# Fitting a nanobody to a winged helix domain

A tryptophan, the bulkiest amino acid, sits on a helix at this site, among aliphatic side chains, glutamates and stretches of loop. The target is a winged helix DNA-binding domain-containing protein from Pseudonocardiaceae, possibly just one domain of it, and the binder is a 124-residue nanobody. All structures and outcomes here come from computation, not from experiment.

Target sequence: MSTAPRAVERPDDIPFQSMTELVGQWLAVRLRTFTSERPDPTDLLTELAFGSRIAREAMSGRWCVIAELLCTGAATSWTQLAAAMGVTPAAARDGFHQWLTNQRDLRRDTGTIGLSDEAATELDRLAGAVAW

Starting nanobody: QVQLVESGGGLVQAGGSLTLSCVASGRTDIIRITGWFRQAPGKEREFVAAIDLGSGRTNYADSVKGRFTISRDDAKNTVYLQMNSLKPEETAVYYCAAYSVGILTSREVLYGYWGQGTQVTVSS

Modelled complex:
């Protein structure tokens, strides 16, 4: 059952939760704003915050999908991965490398989330083995 | 910090069944993937199964597909490994392992948190 979210001002103020839960909360507030002739400005800001958070999670999640394809050996080429992302092969590969760097930094900064140096090194090795 | 504790190991006859449990405590909110590895004496540790706690997707080593089932009870912070039709070569220490990134993989290097293991012995 979907429950309308509390008002929030920023994506980072939204507690961690699954994508399914985020989309459910976004939809609940969207139904209020879509059906109102004069939507409450607080609801519009909440919809914007959830929509922005969902977009960020979906964009970040692409790198996890690429990592999974690399881990299983299903990645055939950066050209094929890039086509699925709608970018150039160079942008896809450079973006993955940058994401690995960010994940290393996150682990170092928090001690808990992100990727260890060993895990990031292995993923970088797998990425380097994939054809263009 | 995340702590993982396995239980449910023991002695079972070939063809028998056993259920392992992995209870997580501490910062359980950060766990995305939980899996099972096993190590027989004198052999390298090998992947058995994993589950993505966000999506419910599962991954199994080819040698256990159709016989083992990984599942979870989020309310108890527990992941289970149901092992059916056990074979003597599956005698090993079974380890629960977990990590905080949503990549469902058999690659051990991704797993940052480990339990101490539980012994499973399958007799002929």
């Amino acid at each position: 059952m979907s429950t309308a979210p509390r008002a929030v001002e920023r994506p980072d103020d939204i507690p961690f939760q699954s994508m399914t839960e985020l989309v459910g909360q976004w939809l609940a507030v969207r139904l209020r704003t879509f059906t109102s002739e004069r939507p409450d400005p607080t609801d519009l800001l909440t919809e914007l915050a959830f929509g922005s958070r969902i977009a960020r999670e979906a964009m970040s999640g692409r790198w996890c999908v690429i990592a999974e394809l690399l881990c299983t050996g299903a990645a055939t080429s950066w050209t094929q991965l890039a086509a699925a992302m709608g970018v150039t092969p160079a942008a896809a590969r450079d973006g993955f490398h940058q994401w690995l760097t960010n994940q290393r930094d996150l682990r170092r900064d928090t001690g808990t989330i992100g990727l260890s140096d060993e895990a990031a090194t292995e993923l970088d090795r797998l990425a380097g083995a994939v054809a263009w | 910090q995340v702590q993982l504790v396995e239980s449910g190991g023991g002695l079972v006859q070939a063809g028998g069944s056993l259920t392992l449990s992995c209870v997580a405590s501490g910062r359980t909110d950060i766990i995305r993937i939980t899996g099972w590895f096993r190590q027989a004496p004198g052999k390298e540790r090998e992947f058995v199964a994993a589950i993505d706690l966000g999506s419910g997707r599962t991954n199994y080593a080819d040698s256990v597909k159709g016989r083992f089932t990984i599942s979870r009870d989020d309310a108890k912070n527990t992941v289970y490994l149901q092992m059916n039709s056990l074979k003597p070569e599956e005698t090993a220490v079974y380890y629960c392992a977990a990590y905080s990134v949503g990549i469902l993989t058999s690659r051990e290097v991704l797993y940052g948190y480990w339990g101490q293991g539980t012994q499973v012995t399958v007799s002929s």

Numbering runs sequentially along each chain, following no antibody scheme. Edits always belong to the binder, mostly to its recognition loops, the CDRs. Each mutant is built from and compared with the incumbent, the best design so far.

## 1. What does Arg32Thr do?

It causes a large predicted loss. Arg32, in CDR1, lies against the target's Phe16, whereas the mutant cannot be placed with confidence. Threonine may be too short to cover the ring, and it lacks the positive charge that aromatic faces attract.

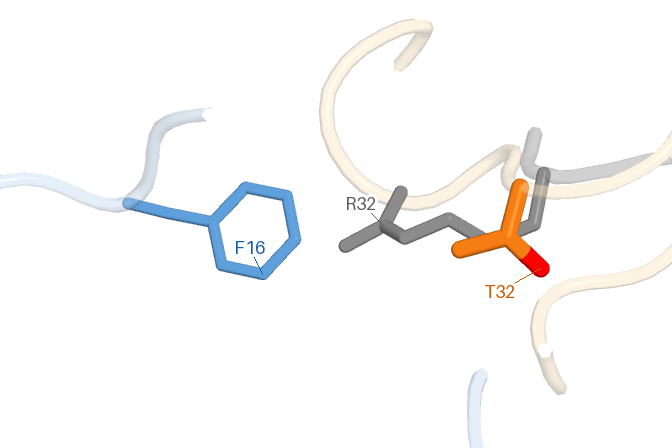
Arg32Thr beside the target's Phe16, with the old side chain gray, the new one orange and target residues blue. Here and below, any dashes link polar atoms that lie close in one sampled model; some don't hold up in repeat predictions, and the text doesn't count them.

## 2. How do Ser100Gly and Leu110Ile fare together?

The modelled interaction gets much weaker. In CDR3, Ser100 hydrogen-bonds to the backbone of the target's Thr112 and touches its Ile113, while Leu110 rests on the target's Ala119. Glycine removes the hydroxyl and isoleucine moves a branch nearer the backbone. The mutant has no reliable pose, and either edit could be responsible.

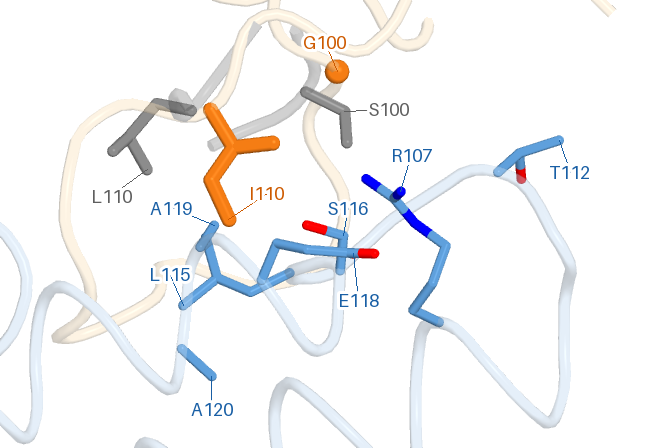
Ser100Gly and Leu110Ile laid onto the earlier pose, near the target's Thr112 and Ala119.

## 3. What happens with Ser100Asn?

The result is a predicted loss. Asparagine still touches the target's Ile113 but gives up the hydrogen bond to the Thr112 backbone. Polarity alone seems insufficient: serine's short hydroxyl probably meets that backbone at a distance the longer amide cannot match.

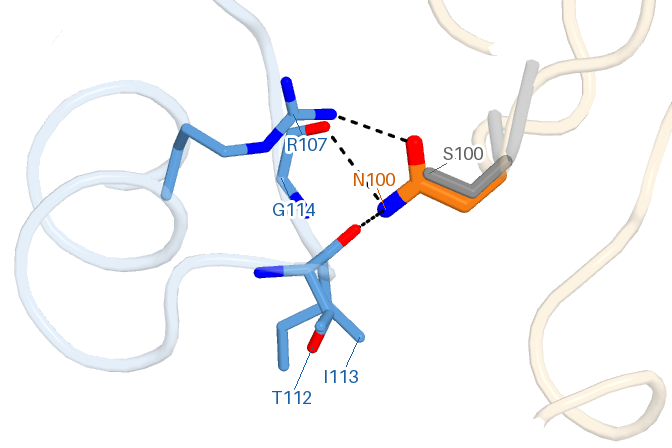
Ser100Asn with the target's Arg107, Thr112, Ile113 and Gly114.

## 4. What follows from Val101Leu with Ile103Val?

The prediction hardly moves, so the incumbent stays. At CDR3 position 101, leucine keeps valine's contact with the target's Trp99 and Leu115 but not Gly114. Val103, like isoleucine, covers the target's Cys64, Ala67 and Glu68. Binder Ser100 loses its bond to the target's Thr112. These largely nonpolar patches appear to tolerate modest aliphatic swaps, though opposing effects could be cancelling.

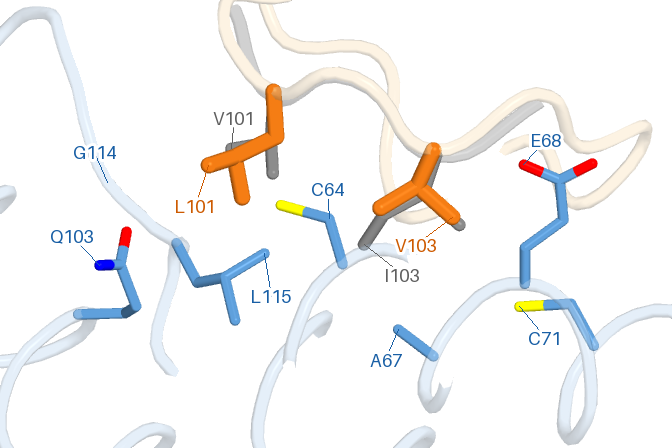
Val101Leu and Ile103Val near the target's Cys64, Ala67, Glu68, Gly114 and Leu115.

## 5. What do Leu53Phe and Gly112Ser change?

They bring a predicted gain, and this mutant becomes the incumbent. Neither original residue has a steady target contact. Now Phe53, in CDR2, meets the target's Phe16, and Ser112, in CDR3, hydrogen-bonds to the target's Arg107. Ring against ring and hydroxyl against guanidinium are both plausible benefits, but their shares cannot be separated.

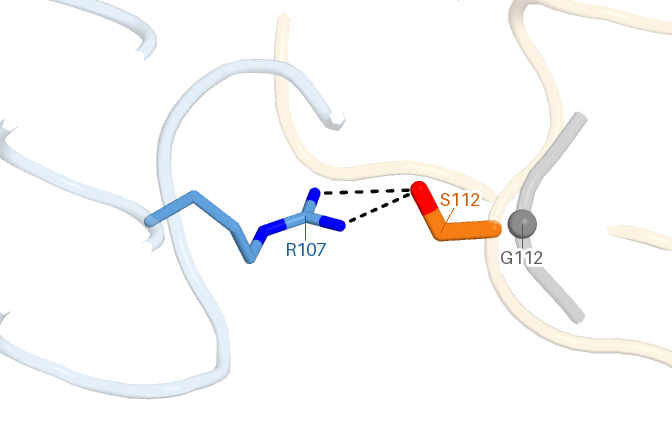
Gly112Ser with the target's Arg107.

## 6. What is the effect of Gly54Asn?

The modelled interaction is about as strong as before, and the edit is not kept. Gly54, in CDR2, only grazes the target's Phe16, Ser18 and Met19. Asparagine rests on Ser18 and hydrogen-bonds to the Met19 backbone. At the rim of the site, that bond may merely replace one to water.

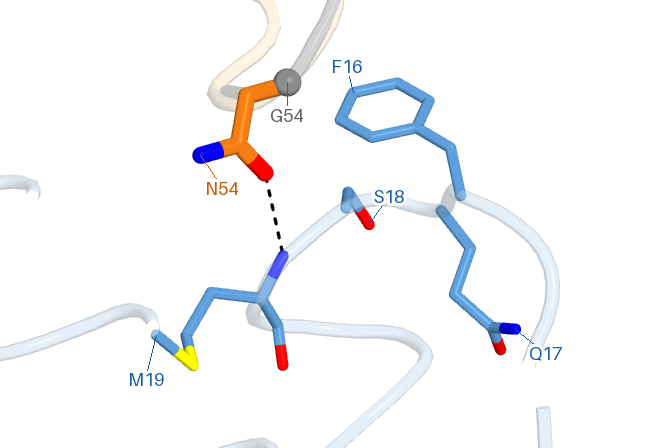
Gly54Asn beside the target's Phe16, Gln17, Ser18 and Met19.

## 7. How does Arg32Phe fare?

A large predicted loss follows. Phenylalanine lies against the target's Phe16 just as arginine does, so the contacts do not explain the drop. Since threonine also fares badly, arginine's charge or flexible reach may be what counts.

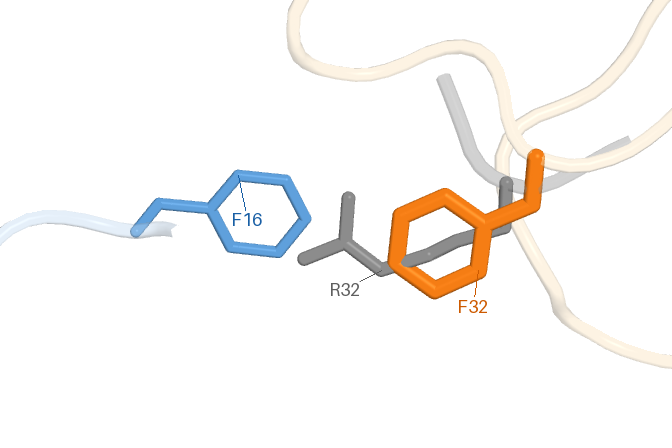
Arg32Phe next to the target's Phe16.

## 8. What comes of Gly54Ser with Leu110Val?

The modelled interaction weakens sharply, and no trustworthy pose emerges. Serine adds a hydroxyl at the CDR2 rim, while valine shortens the side chain resting on the target's Ala119. Position 54 tolerates asparagine, and mutant 2 also puts a beta-branched residue at 110, so suspicion falls on replacing Leu110. Neither mutant isolates that edit.

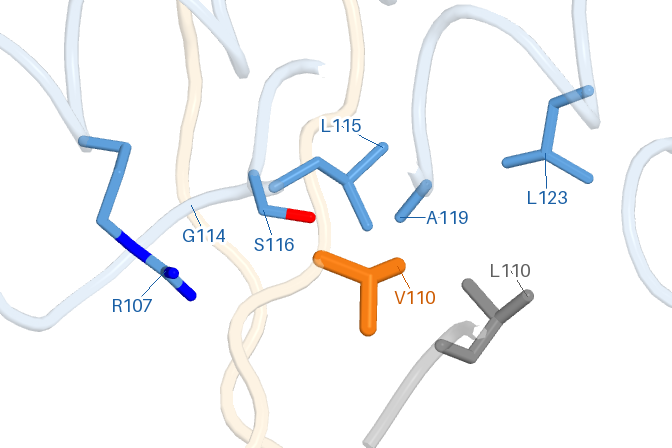
Leu110Val laid onto the earlier pose, near the target's Leu115, Ala119 and Leu123.

## 9. What do Gly54Pro and Arg107Pro do?

Together they give a large predicted loss. The binder's Arg107, in CDR3, lies along the target's Cys71 and Leu126, hydrogen-bonds to the Cys71 backbone and forms a salt bridge with Glu122, despite the like charge of nearby Arg125. Gly54 only skims the target. The mutant's placement is uncertain; proline restricts the backbone and could distort either loop.

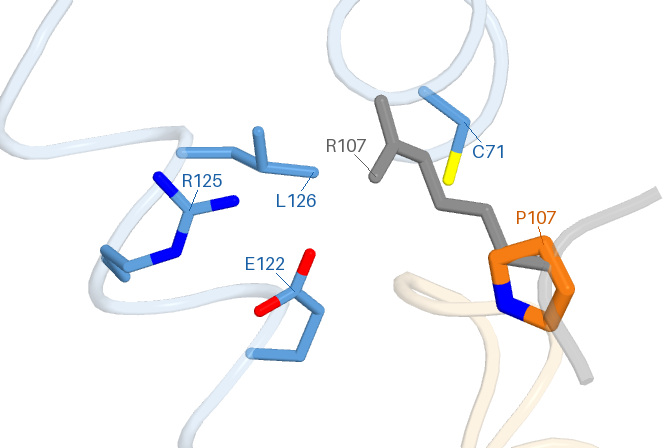
Arg107Pro laid onto the earlier pose, with the target's Cys71, Glu122, Arg125 and Leu126.

## 10. What happens with Ile103Arg?

The modelled interaction becomes far weaker. Ile103 fits against the target's helix at Cys64, Ala67 and Glu68, but with arginine the complex has no dependable pose. Although Glu68 offers an opposite charge, this spot probably suits a compact hydrophobic group, as the tolerated valine of mutant 4 also suggests.

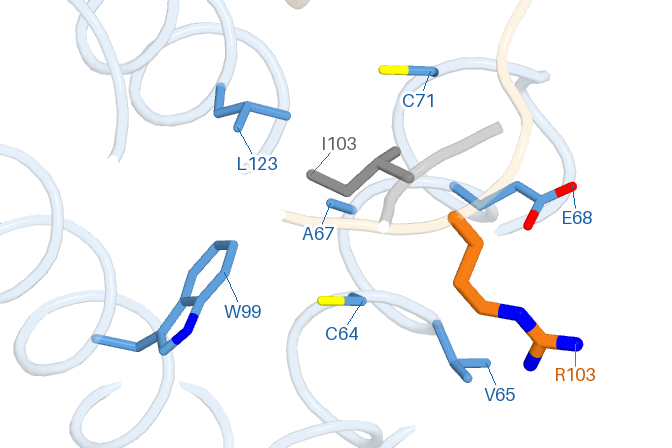
Ile103Arg among the target's Cys64, Ala67, Glu68 and Trp99.

## 11. How do Arg57Pro and Leu104Val fare together?

The predicted loss is large, and the binding pose becomes uncertain. Arg57, in CDR2, forms a salt bridge with the target's Glu68, which Leu104, in CDR3, only brushes. Proline cannot supply that charge and may bend the loop, but this pair does not separate its effect from valine's.

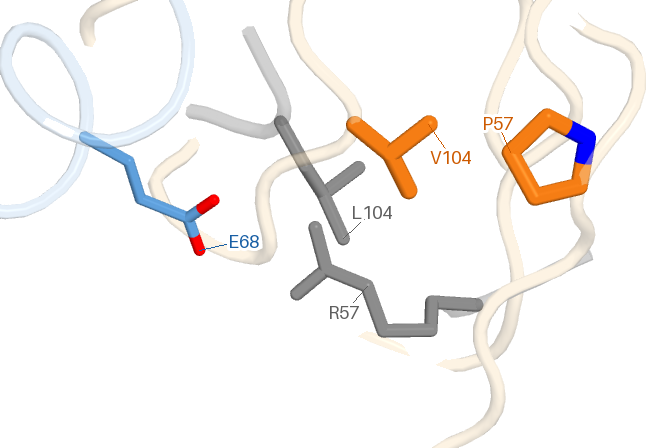
Arg57Pro and Leu104Val with the target's Glu68.

## 12. What follows from Ser100Phe with Ile103Thr?

A much weaker modelled interaction results, with no convincing pose. In the incumbent, Ser100 bonds to the target's backbone at Thr112 and Gly114, which a bulky phenyl ring cannot do. Threonine meanwhile brings a hydroxyl to the patch around the target's Cys64 and Ala67. Either mismatch could account for the loss.

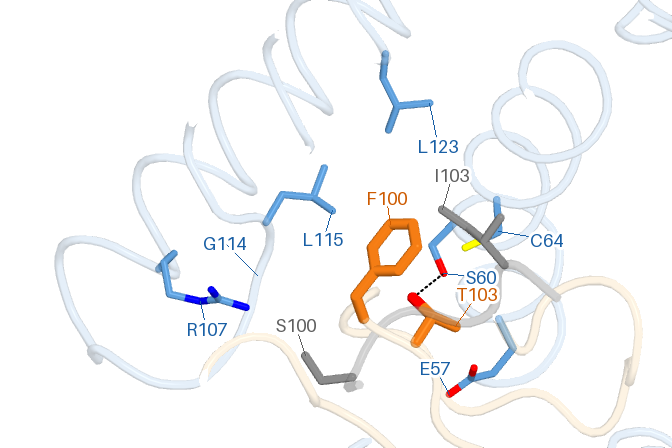
Ser100Phe and Ile103Thr near the target's Cys64, Arg107, Gly114 and Leu115.

## 13. What does Tyr99Leu change?

The modelled interaction gets stronger, and this mutant takes over as incumbent. Tyr99, in CDR3, has no steady target contact, and leucine only grazes the target's Leu115. Elsewhere, binder Leu110 gains contact with the target's Leu123, while Ser100 leaves the target's Ile113. The benefit may be indirect, with a smaller side chain letting CDR3 settle differently.

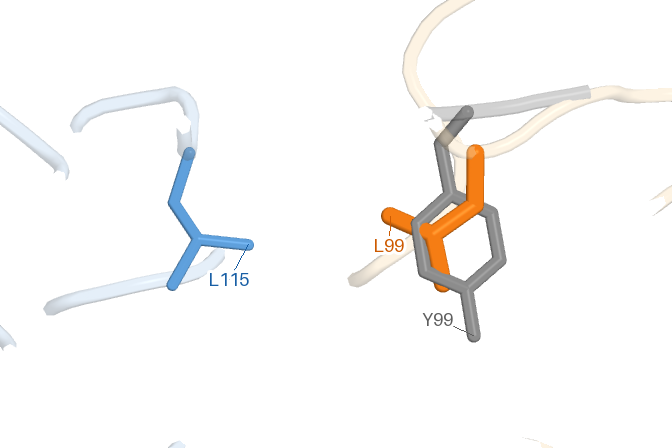
Tyr99Leu beside the target's Leu115.

## 14. What comes of Gly54Asn with Arg107Met?

There is no clear predicted change, and the incumbent stands. Asn54 again bonds to the target's Met19 backbone. Met107 lies along the target's Cys71, Glu122 and Leu126, giving up arginine's salt bridge and hydrogen bond but also its repulsion from Arg125. Since Gly54Asn alone is neutral in mutant 6, a long side chain may matter more than charge at binder position 107.

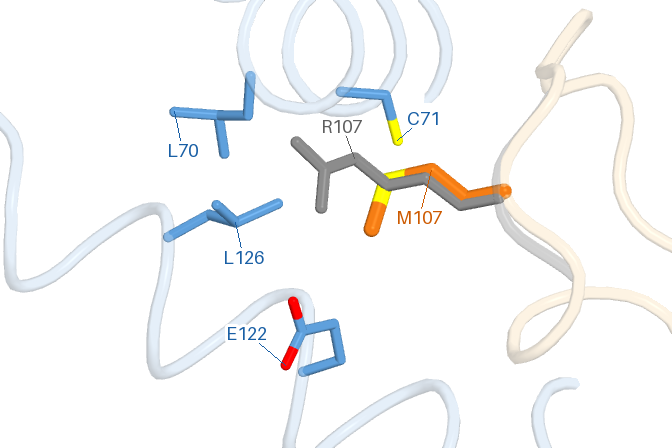
Arg107Met with the target's Leu70, Cys71, Glu122 and Leu126.

## 15. What is the effect of Leu104Val?

It produces a predicted loss. Where leucine just brushes the target's Glu68, valine hydrogen-bonds to it through its own backbone, but neighbouring Thr105 loses contact with the target's Cys71. Branching near the backbone may shift the loop at a cost the new bond does not repay. The edit may therefore also contribute to the loss in mutant 11.

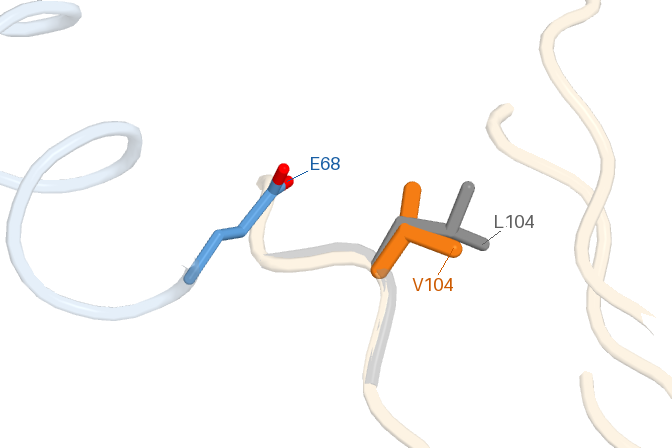
Leu104Val next to the target's Glu68.

## 16. What do Ser100Asp and Gly102Asn do?

The modelled interaction gets far weaker, leaving no credible pose. Ser100 now hydrogen-bonds to the target's Arg107 as well as the Thr112 and Gly114 backbone. Aspartate could attract the arginine but cannot donate a hydrogen bond. Gly102, in CDR3, skims the target's Cys64, where asparagine may lack room. The two effects remain entangled.

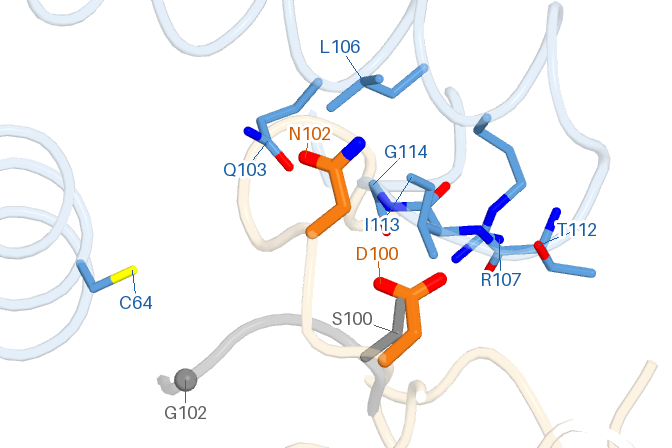
Ser100Asp and Gly102Asn laid onto the earlier pose, near the target's Cys64, Arg107, Thr112 and Gly114.

## 17. How does Arg32Tyr fare?

The outcome is a predicted loss. Tyrosine makes only glancing contact with the target's Phe16, which arginine lies firmly against. With threonine and both aromatic replacements falling short, a long, flexible, positive side chain seems the best partner tried for this ring.

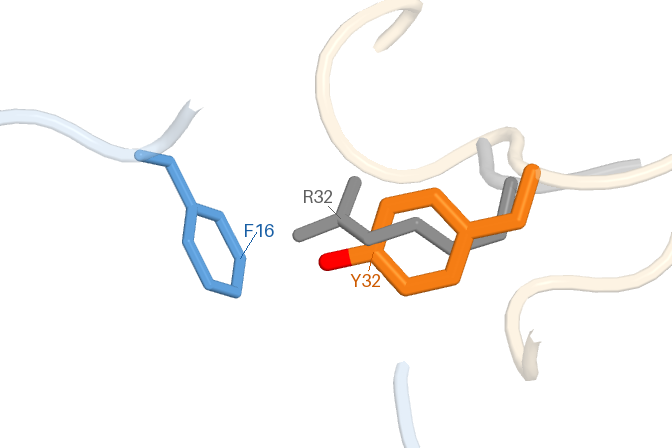
Arg32Tyr beside the target's Phe16.

## 18. What happens with Val101Tyr?

The modelled interaction weakens. Tyrosine keeps valine's contact with the target's Gly114 and Leu115, trades Trp99 for Cys64 and Gln103, and hydrogen-bonds to Gln103 and the Gly114 backbone. Binder Leu104 also gains a backbone bond to the target's Glu68. However, Ser100 loses its bonds to the target's backbone, and Leu110 leaves the target's Ala119. The ring probably displaces CDR3 from a better overall fit.

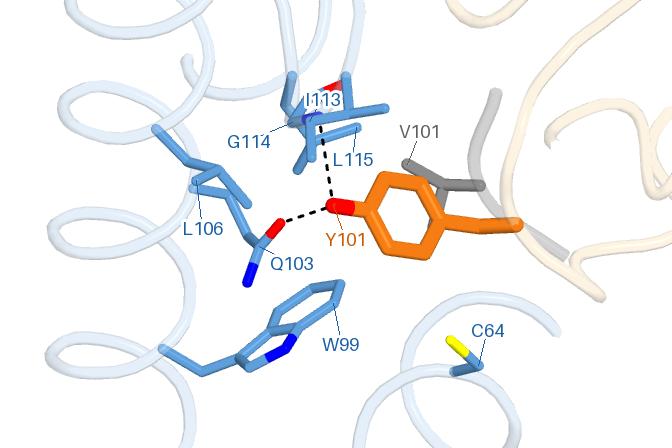
Val101Tyr among the target's Cys64, Trp99, Gln103, Gly114 and Leu115.

## What this target wants from a binder

The best design is mutant 13, carrying Leu53Phe, Tyr99Leu and Gly112Ser. It shows a large predicted gain over the start, and its interface is modelled with confidence.

Final nanobody: QVQLVESGGGLVQAGGSLTLSCVASGRTDIIRITGWFRQAPGKEREFVAAIDFGSGRTNYADSVKGRFTISRDDAKNTVYLQMNSLKPEETAVYYCAALSVGILTSREVLYSYWGQGTQVTVSS

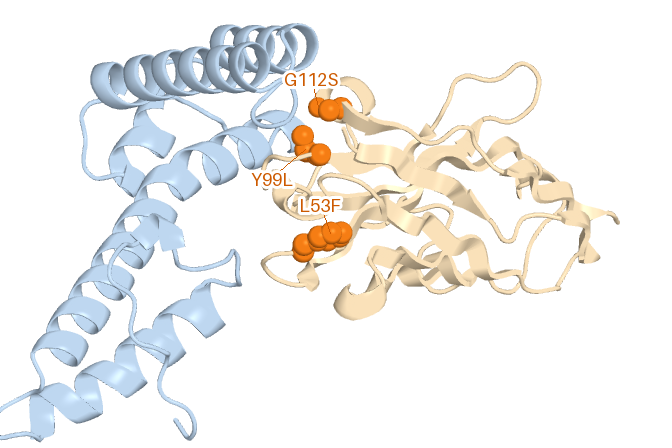
The final complex, with the target pale blue, the binder pale orange and side chains that differ from the start as orange spheres.

CDR3 carries most of the interface. The predictions favor a small hydroxyl at binder position 100, facing the target's Thr112 and Gly114 backbone. They favor compact aliphatic residues at 101, against the target's Trp99 and Leu115, and at 103, against its Cys64 and Ala67. Leucine is preferred at 99 and 104 and is the safest choice at 110, beside the target's Ala119 and Leu123. Binder position 107 appears to accept a long side chain with or without charge.

Outside CDR3, the predictions favor Arg32 against the target's Phe16 and, less certainly, Arg57 opposite its Glu68. Binder Phe53 and Ser112 help as a pair, though only the serine's bond to the target's Arg107 remains a clear contact in the final model. Binder Ile30 and Tyr113, at the target's Thr112, and Thr105 and Val109, against its helices, are untested.

The predictions argue against replacing Arg32 or Ser100, putting tyrosine at 101 or arginine at 103, and, on evidence from paired edits only, introducing proline into these loops. An added hydrogen bond brings no assured predicted gain, especially when existing CDR3 contacts are lost with it.